Side-chain requirements of a minibinder against tRNA(adenine(34)) deaminase

A binder at this site on tRNA(adenine(34)) deaminase, from the Terrabacteria group, faces a chemically mixed surface. Strands offer backbone hydrogen bonds and aliphatic side chains interspersed with acids, while the flanking helices present tyrosines, methionines and arginines. The problem is to cover the nonpolar groups without leaving polar ones buried and unpaired. All structures and binding effects described here are inferred by computation, not observed in experiments.

Target sequence: MQPGYNSISSVDEKMMARTLAYANAALDKGSVGIAALLSRRDEILDLEHNQFQETRDAIDHAEMVVLRRMARYLSQLSEEEKRELTLYSSLEPCLMCMAAISFAGLKRVVFSAYNADGTDEVTVARGLTSEQVNQALTRGPLTLLGGVQREEGREILARMGKLRASVPAD

Starting binder sequence: QKVYRFSPDMSPEELTRKFEVRAAIRKQGLDMQSPEGQQKARDILRANNFSPEETEAVVESLANE

Co-folded model of the target and the binder:
Amino acid sequence: MQPGYNSISSVDEKMMARTLAYANAALDKGSVGIAALLSRRDEILDLEHNQFQETRDAIDHAEMVVLRRMARYLSQLSEEEKRELTLYSSLEPCLMCMAAISFAGLKRVVFSAYNADGTDEVTVARGLTSEQVNQALTRGPLTLLGGVQREEGREILARMGKLRASVPAD
Amino acid sequence: QKVYRFSPDMSPEELTRKFEVRAAIRKQGLDMQSPEGQQKARDILRANNFSPEETEAVVESLANE
Repeated sequence: MQPGYNSISSVDEKMMARTLAYANAALDKGSVGIAALLSRRDEILDLEHNQFQETRDAIDHAEMVVLRRMARYLSQLSEEEKRELTLYSSLEPCLMCMAAISFAGLKRVVFSAYNADGTDEVTVARGLTSEQVNQALTRGPLTLLGGVQREEGREILARMGKLRASVPAD
Repeated sequence: QKVYRFSPDMSPEELTRKFEVRAAIRKQGLDMQSPEGQQKARDILRANNFSPEETEAVVESLANE
């Protein structure tokens, strides 16, 4: 395990800034402002936002899109090579995505806003945090680091909520 | 490498632009296993300021998704 694996680095700050910028760009075009970025060491492999508006697939969370898209690449990596990967998310991964991340063999996840920072519209389970899910993972816990640029992440959630409230339900 | 890798030193704005171009290509529904689909993707990338080297790397990455 590399030194600093369990703490936030300057590379992590740069990766989160790019993730949050992409989430804002998704809102600018009327899509869902939740984004994920997959890195290997200091290089960006993939970046995407929640694709519900584009595909109408309710489980096309940003993390799910990236993991599916990268599946062939991930299947070719050793366990040691997978430890070089980090998945960044603008929002704390939900329990579905935590399970998918675990199945994909990723070991390190960094996120900005917490699910508690949002409304029920952005969360799947009230009162169940990603860290609680993490501790229950049978394949062992991920390195799960939250709160990176949290205020910026919270502002994106607030902006998304305002945009959703301005659209008639009917 | 089968996956195109971007430097974290690329500005957030330029990175966003490049991934939005890739997203636009995906919306075309191209057959990335065909030479015709790959050529269309290549043309879009070049029209959007990807270098020749970047263009080939992105086309290969899209074909392996």

The 65-residue binder meets the target mainly through its N-terminal loop and first helix, with a further contact from its C-terminus. Every substitution is in the binder, and each mutant is compared with its parent, the best design so far.

1. Three substitutions fall in the first helix: threonine 16 to serine, phenylalanine 19 to threonine and glutamate 20 to aspartate. Thr16 rests on target Tyr22, Phe19 covers target Tyr22, Ile44, Asp46 and Leu47, and Glu20 grazes target Tyr22 and Ala25. The mutant comes out far behind in the prediction. Ser16 keeps its contact and Asp20 gains polar bonds to target Tyr22 and Lys29, but Thr19 loses target Ile44 and Asp46. Losing the ring is a plausible cause, though not an isolated one.

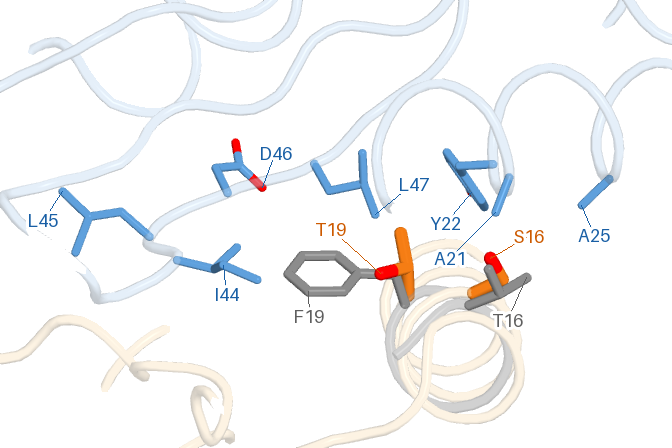
Phenylalanine 19 to threonine and threonine 16 to serine near target Tyr22, Ile44, Asp46 and Leu47, with old side chains gray, new ones orange and target residues blue. Dashes in these pictures mark polar contacts in a single prediction; the text goes by what most predictions agree on, which may be fewer bonds.

2. Changing phenylalanine 19 to glycine alone removes the ring bridging target Tyr22 and the Ile44–Leu47 stretch. Predicted affinity is much lower, and no reliable bound arrangement emerges. Glycine probably leaves this patch uncovered and may also destabilize the helix.

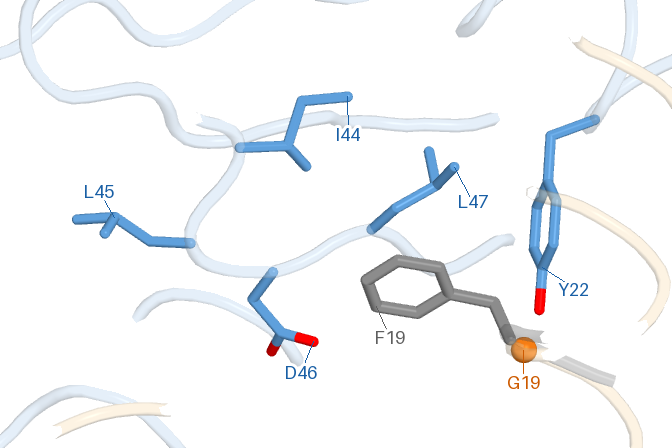
Phenylalanine 19 to glycine beside target Tyr22, Ile44 and Leu47.

3. This mutant combines valine 3 to isoleucine, lysine 27 to methionine and alanine 47 to lysine. Loop residue Val3 lies against target Leu45, Met70 and Tyr73, Lys27 brushes target Glu54, and Ala47, in the second helix, has no lasting contact. It underperforms in silico. Ile3 keeps the same partners and neither other new residue engages the target, so the contacts offer little explanation.

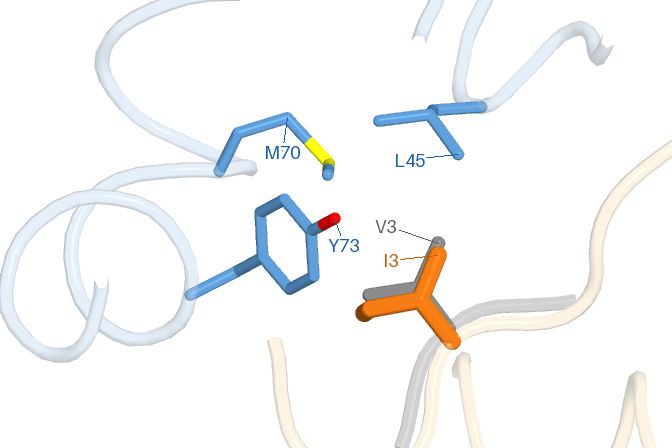
Valine 3 to isoleucine beside target Leu45, Met70 and Tyr73.

4. Arginine 5 to leucine accompanies glutamate 20 to aspartate. Glu20 is peripheral, whereas Arg5, though near target Arg40, forms a salt bridge with target Glu43, lies on Leu45 and hydrogen-bonds to Tyr73. The pair is predicted to be strongly deleterious. Leu5 makes only a backbone bond with target Ile44, and binder Val3 loses target Met70. New salt bridges, from Asp20 to target Lys29 and binder Arg22 to target Asp46, apparently fail to compensate.

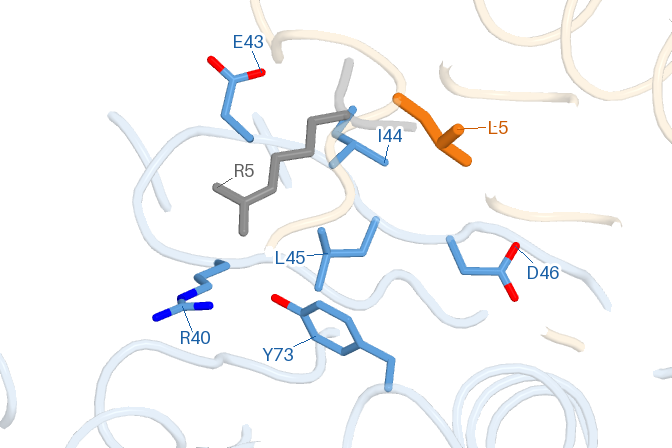
Arginine 5 to leucine near target Arg40, Glu43, Leu45 and Tyr73.

5. Glutamate 65 to arginine reverses the side-chain charge of the C-terminal residue, which lies against target Arg69 and forms a salt bridge with it. Predicted affinity is lower. Arg65 still touches that arginine, but an attractive pairing has become a likely repulsive one, even as binder Gln1 picks up target Arg72 and Gln76.

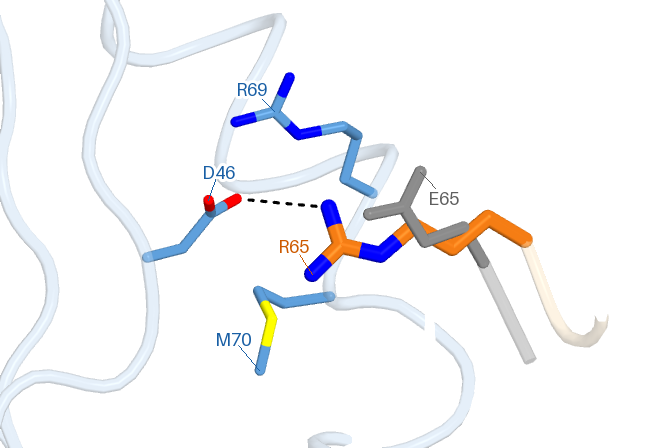
Glutamate 65 to arginine near target Asp46, Arg69 and Met70.

6. The first helix receives glutamate 20 to arginine, arginine 26 to lysine and lysine 27 to tyrosine. Arg26 lies against target Arg69 despite their like charges, while the other two only skim the target. The mutant underperforms severely in silico. With no dependable complex to inspect, the loss cannot be assigned to any one substitution.

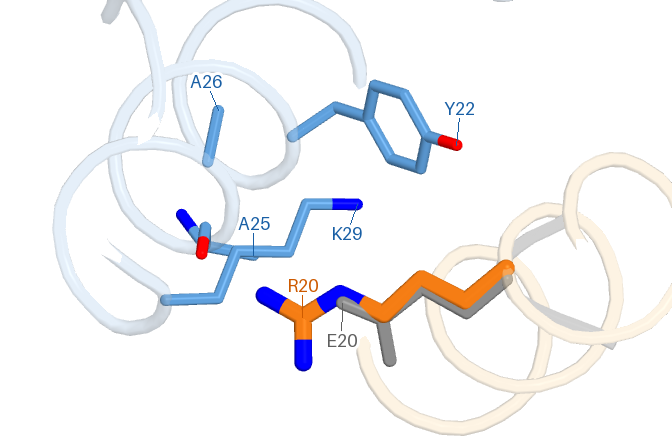
Glutamate 20 to arginine, superimposed on the parent's pose, near target Tyr22, Ala25 and Lys29.

7. Phenylalanine 6 to arginine is paired with lysine 27 to arginine. Loop residue Phe6 bonds backbone to backbone with target Ile44, and Lys27 lightly touches target Glu54. The prediction puts the mutant behind. Arg6 lacks the backbone bond, Arg27 finds no stable partner, and binder Arg5 leaves target Leu45, suggesting that the loop sits less well along the strand.

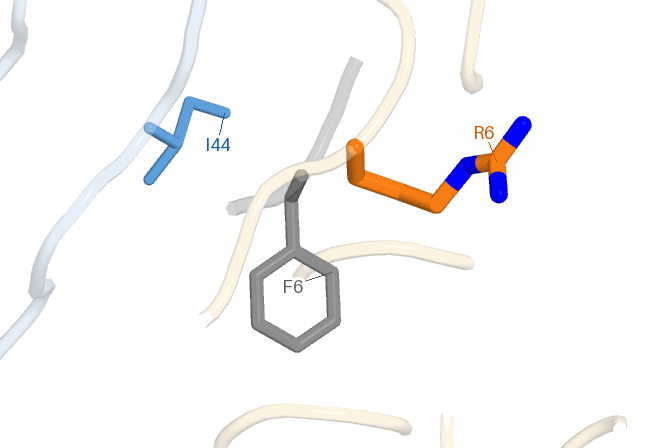
Phenylalanine 6 to arginine beside target Ile44.

8. Lysine 2 to glutamate and lysine 27 to isoleucine replace a loop residue with no persistent contact and a helical one at the fringe of target Glu54. Predicted affinity falls steeply. Neither new residue holds onto the target, and the contacts do not explain so large a loss. Removing two positive charges may matter.

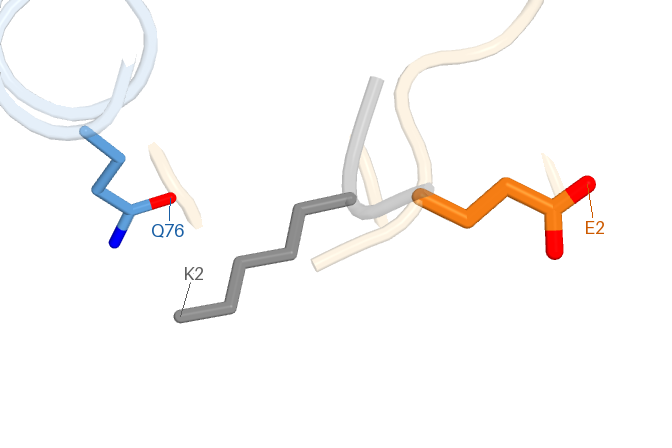
Lysine 2 to glutamate near target Gln76.

9. Proline 8 to isoleucine alters a loop residue that touches target Asp42 and hydrogen-bonds through its backbone to target Arg18. The substitution is predicted to be beneficial, and the mutant becomes the parent. Ile8 keeps both interactions, adds packing against target Val11, Lys14 and Met15, and forms a backbone bond with Asp42. Its branched side chain probably fills nonpolar space that proline leaves open, and it supplies the amide hydrogen that proline lacks.

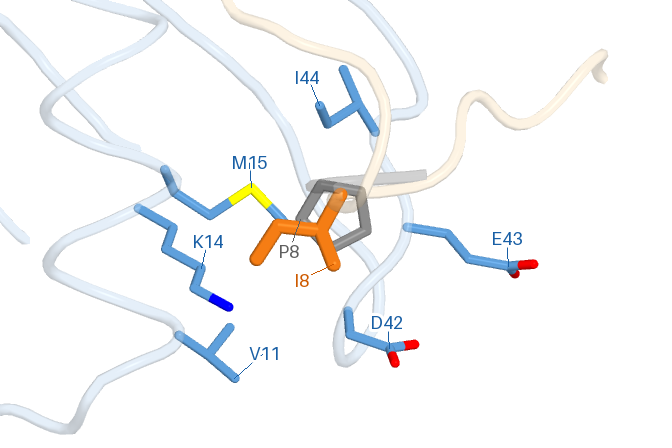
Proline 8 to isoleucine among target Val11, Lys14, Met15 and Asp42.

10. Valine 3 to alanine and isoleucine 8 to alanine come with asparagine 64 to arginine. The first two positions occupy the target's Leu45–Met70–Tyr73 and Val11–Lys14–Met15 patches, and Asn64, in the third helix, grazes target Arg72. The mutant comes out behind in the prediction. Ala3 loses its packing, and Ala8 keeps its backbone bonds but no longer reaches target Val11. Reduced nonpolar burial probably outweighs a new backbone-mediated bond between Arg64 and target Arg72.

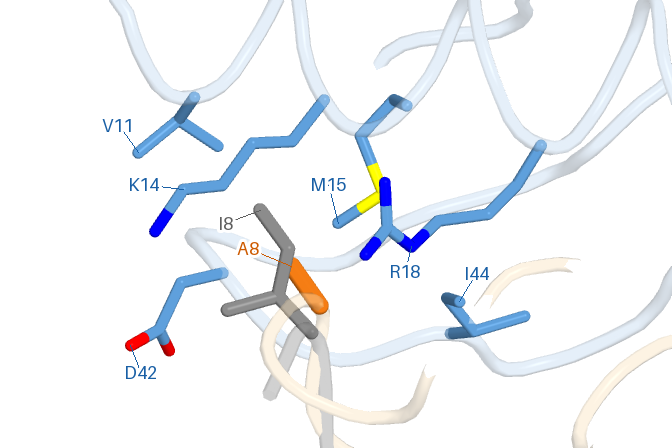
Isoleucine 8 to alanine near target Val11, Lys14, Met15 and Asp42.

11. Tyrosine 4 to phenylalanine joins proline 12 to tryptophan. Tyr4 skims target Ile44 and Leu45, while Pro12 starts the first helix against target Arg18. Predicted affinity is far lower. Phe4 remains marginal, and Trp12 lies instead on target Ala21, Tyr22 and Ala25. Binder Val3, Arg5 and Leu15 lose contacts with target Met70, Tyr73 and Leu47 respectively, so the bulky indole may shift the binder.

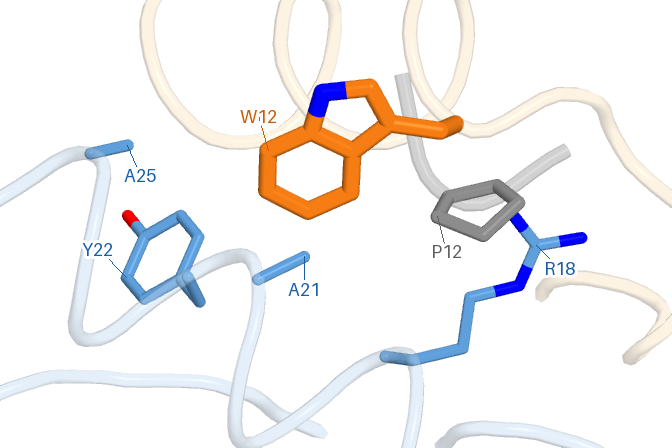
Proline 12 to tryptophan near target Arg18, Ala21, Tyr22 and Ala25.

12. The substitutions are isoleucine 8 to alanine, lysine 18 to arginine and phenylalanine 19 to alanine. Ile8 and Phe19 each cover several target residues, whereas Lys18 has no regular partner. The set is predicted to be highly deleterious. Ala8 gives up target Val11 and Lys14, Ala19 retains only target Tyr22, and position 18 stays disengaged. Stripping two nonpolar contacts at once is the likely cost.

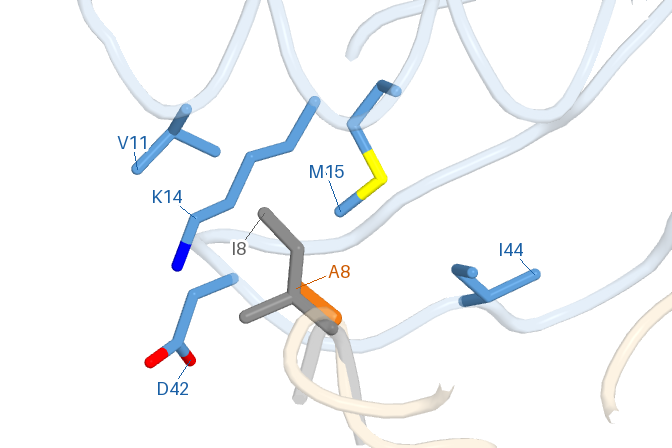
Isoleucine 8 to alanine beside target Val11, Lys14, Met15 and Ile44.

13. Here valine 3 to leucine, leucine 15 to phenylalanine and arginine 26 to lysine occur together. Val3 sits on the patch around target Met70, helical Leu15 nestles against target Arg18, Ile44 and Leu47, and Arg26 meets target Arg69. The prediction places the mutant far behind and yields no trustworthy pose. Crowding at position 15 is conceivable, but Lys26 is also shared with mutant 6, which likewise lacks a defined pose.

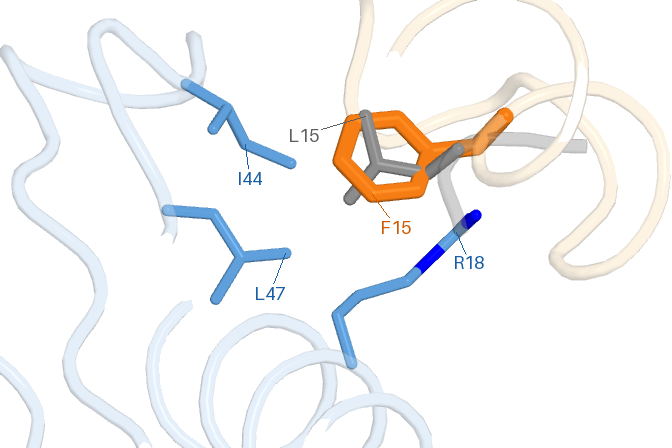
Leucine 15 to phenylalanine beside target Arg18, Ile44 and Leu47.

14. Glutamine 1 to serine is combined with valine 58 to isoleucine. Gln1 touches target Arg72 and Gln76, with a backbone-mediated bond to the latter, and Val58, in the third helix, makes no sustained contact. The mutant outperforms in silico and becomes the parent. Ser1 keeps only the hydrogen bond, Ile58 stays off the target, and binder Arg5 loses its bond to target Tyr73. The contacts do not account for the gain.

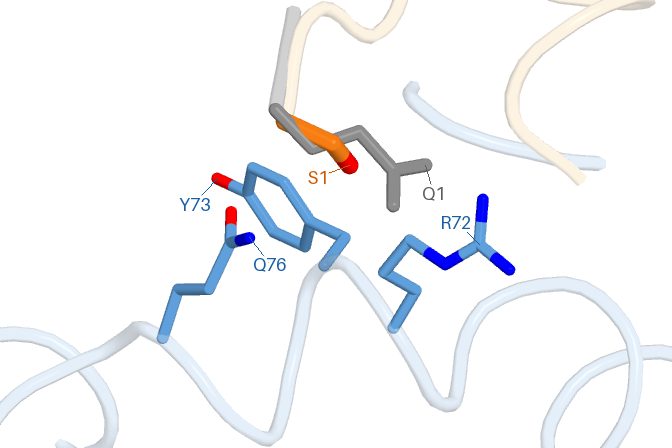
Glutamine 1 to serine near target Arg72, Tyr73 and Gln76.

15. Proline 12 to glutamate and glutamate 65 to tryptophan replace residues resting on target Arg18 and Arg69 respectively. The combination is predicted to be deleterious. Both new residues touch more of the target, Glu12 adding Ala17 and Ala21, and Trp65 adding Asp46 and Met70. Broader contact may not repay losing a helix-starting proline or an acid beside target Arg69.

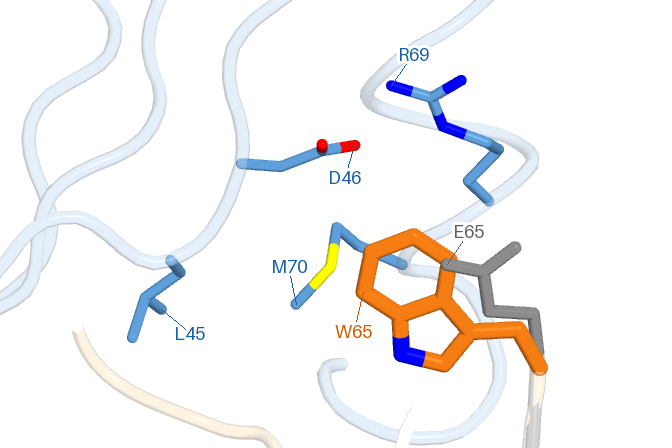
Glutamate 65 to tryptophan near target Asp46, Arg69 and Met70.

16. Serine 11 to alanine, at a loop position just brushing target Arg18, accompanies phenylalanine 19 to glutamate, on the patch between target Tyr22 and Ile44. Predicted affinity is much lower. Ala11 remains peripheral, while Glu19 loses target Ile44 and brings a negative charge close to target Asp46. Poorer packing and repulsion probably act together.

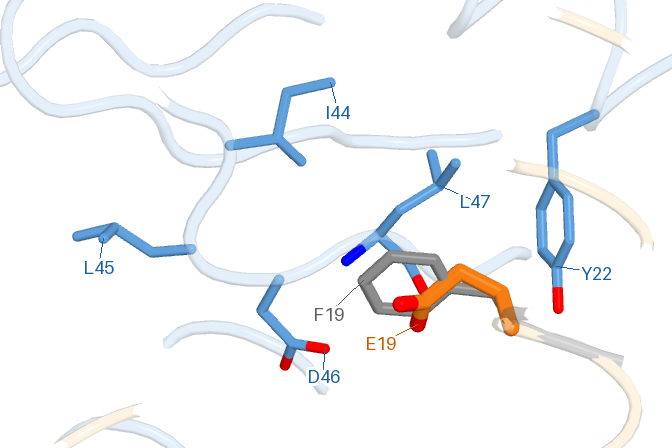
Phenylalanine 19 to glutamate near target Tyr22, Ile44, Asp46 and Leu47.

17. Methionine 10 to glutamate changes a loop residue whose backbone hydrogen-bonds to target Arg18. The substitution is predicted to be neutral, and the parent is retained. Glu10 makes the same bond, which presumably depends little on the side chain.

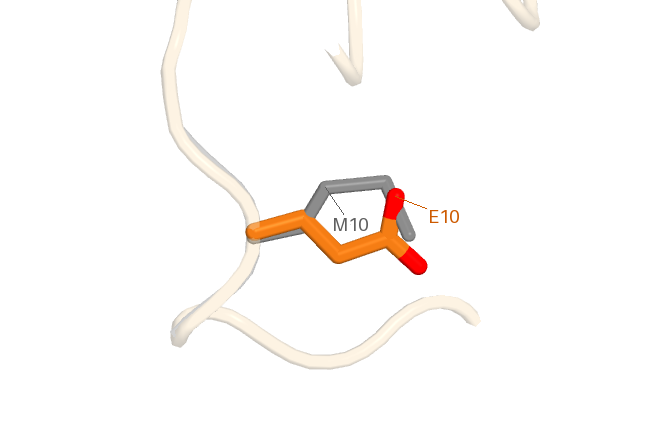
Methionine 10 to glutamate, with no target residue near enough to be drawn.

18. Valine 3 to isoleucine comes with two substitutions in the first helix, arginine 22 to methionine and alanine 23 to serine. Val3 contacts target Leu45, Met70 and Tyr73, Arg22 has no consistent partner, and Ala23 grazes target Tyr22. Predicted affinity is higher, making this mutant the parent. Ile3 keeps the same partners, Met22 stays uninvolved, and Ser23 hydrogen-bonds to target Glu48. Binder Glu20 and Lys27 also settle against target Tyr22 and Glu54. The new hydroxyl is a plausible contributor, but no substitution is isolated, and Ile3 also occurs in mutant 3.

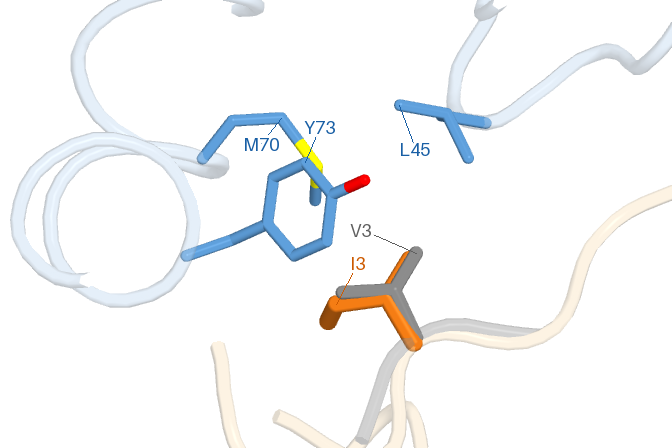
Valine 3 to isoleucine against target Leu45, Met70 and Tyr73.

19. This mutant carries leucine 15 to isoleucine, phenylalanine 19 to alanine and asparagine 64 to glutamine. Leu15 and Phe19 share target Ile44 and Leu47, while Asn64 skims target Arg72. It underperforms in silico. Ile15 loses target Leu47, Ala19 keeps only target Tyr22, and Gln64 remains marginal. Uncovering the nonpolar patch again seems the likeliest cause.

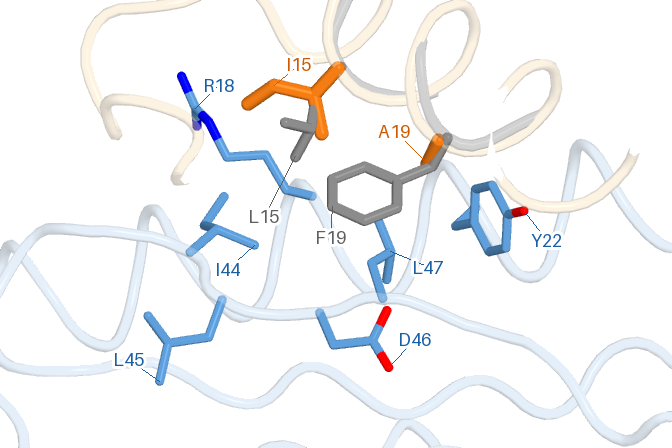
Phenylalanine 19 to alanine and leucine 15 to isoleucine near target Arg18, Tyr22, Ile44 and Leu47.

The best design overall is mutant 18, which comes out far ahead of the starting binder in the prediction and has a confidently modelled interface. It carries Ile8 from mutant 9, Ser1 and Ile58 from mutant 14, and its own Ile3, Met22 and Ser23.

Final binder sequence: SKIYRFSIDMSPEELTRKFEVMSAIRKQGLDMQSPEGQQKARDILRANNFSPEETEAIVESLANE

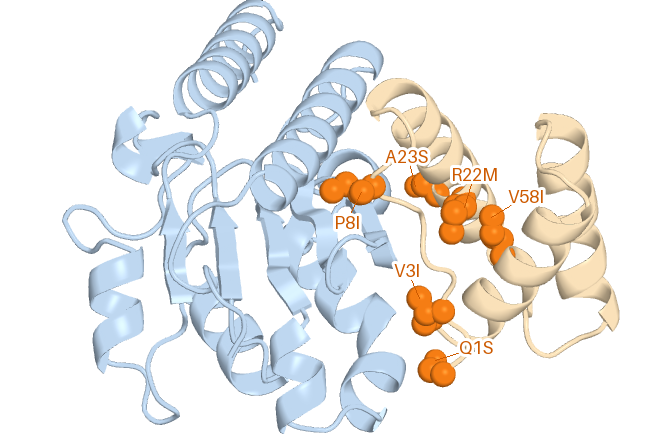
The whole final complex, with the target pale blue, the binder pale orange and side chains that differ from the start shown as orange spheres.

Against this target, the predictions favor nonpolar side chains at three places. Binder Phe19, alongside Leu15, covers the patch formed by target Tyr22, Ile44 and Leu47. Ile8 reaches target Val11, Lys14 and Met15, and is the only substitution predicted to be beneficial on its own. Valine or isoleucine at position 3 suits target Leu45, Met70 and Tyr73.

Around these, the predictions favor backbone bonds from binder positions 6 and 8 to target Ile44 and Asp42, and an acid over a base at position 65, beside target Arg69. With less certainty, since they change only in combinations, they favor Arg5 opposite target Glu43, Ser23 opposite target Glu48, and keeping Pro12, Arg26 and Lys27. Position 10 accepts either methionine or glutamate. The predictions argue against small or acidic residues at position 19 and, more tentatively, against alanine at 3 and 8 or aromatic bulk at 12 and 15. Extra peripheral contacts do not appear to make up for an uncovered nonpolar patch.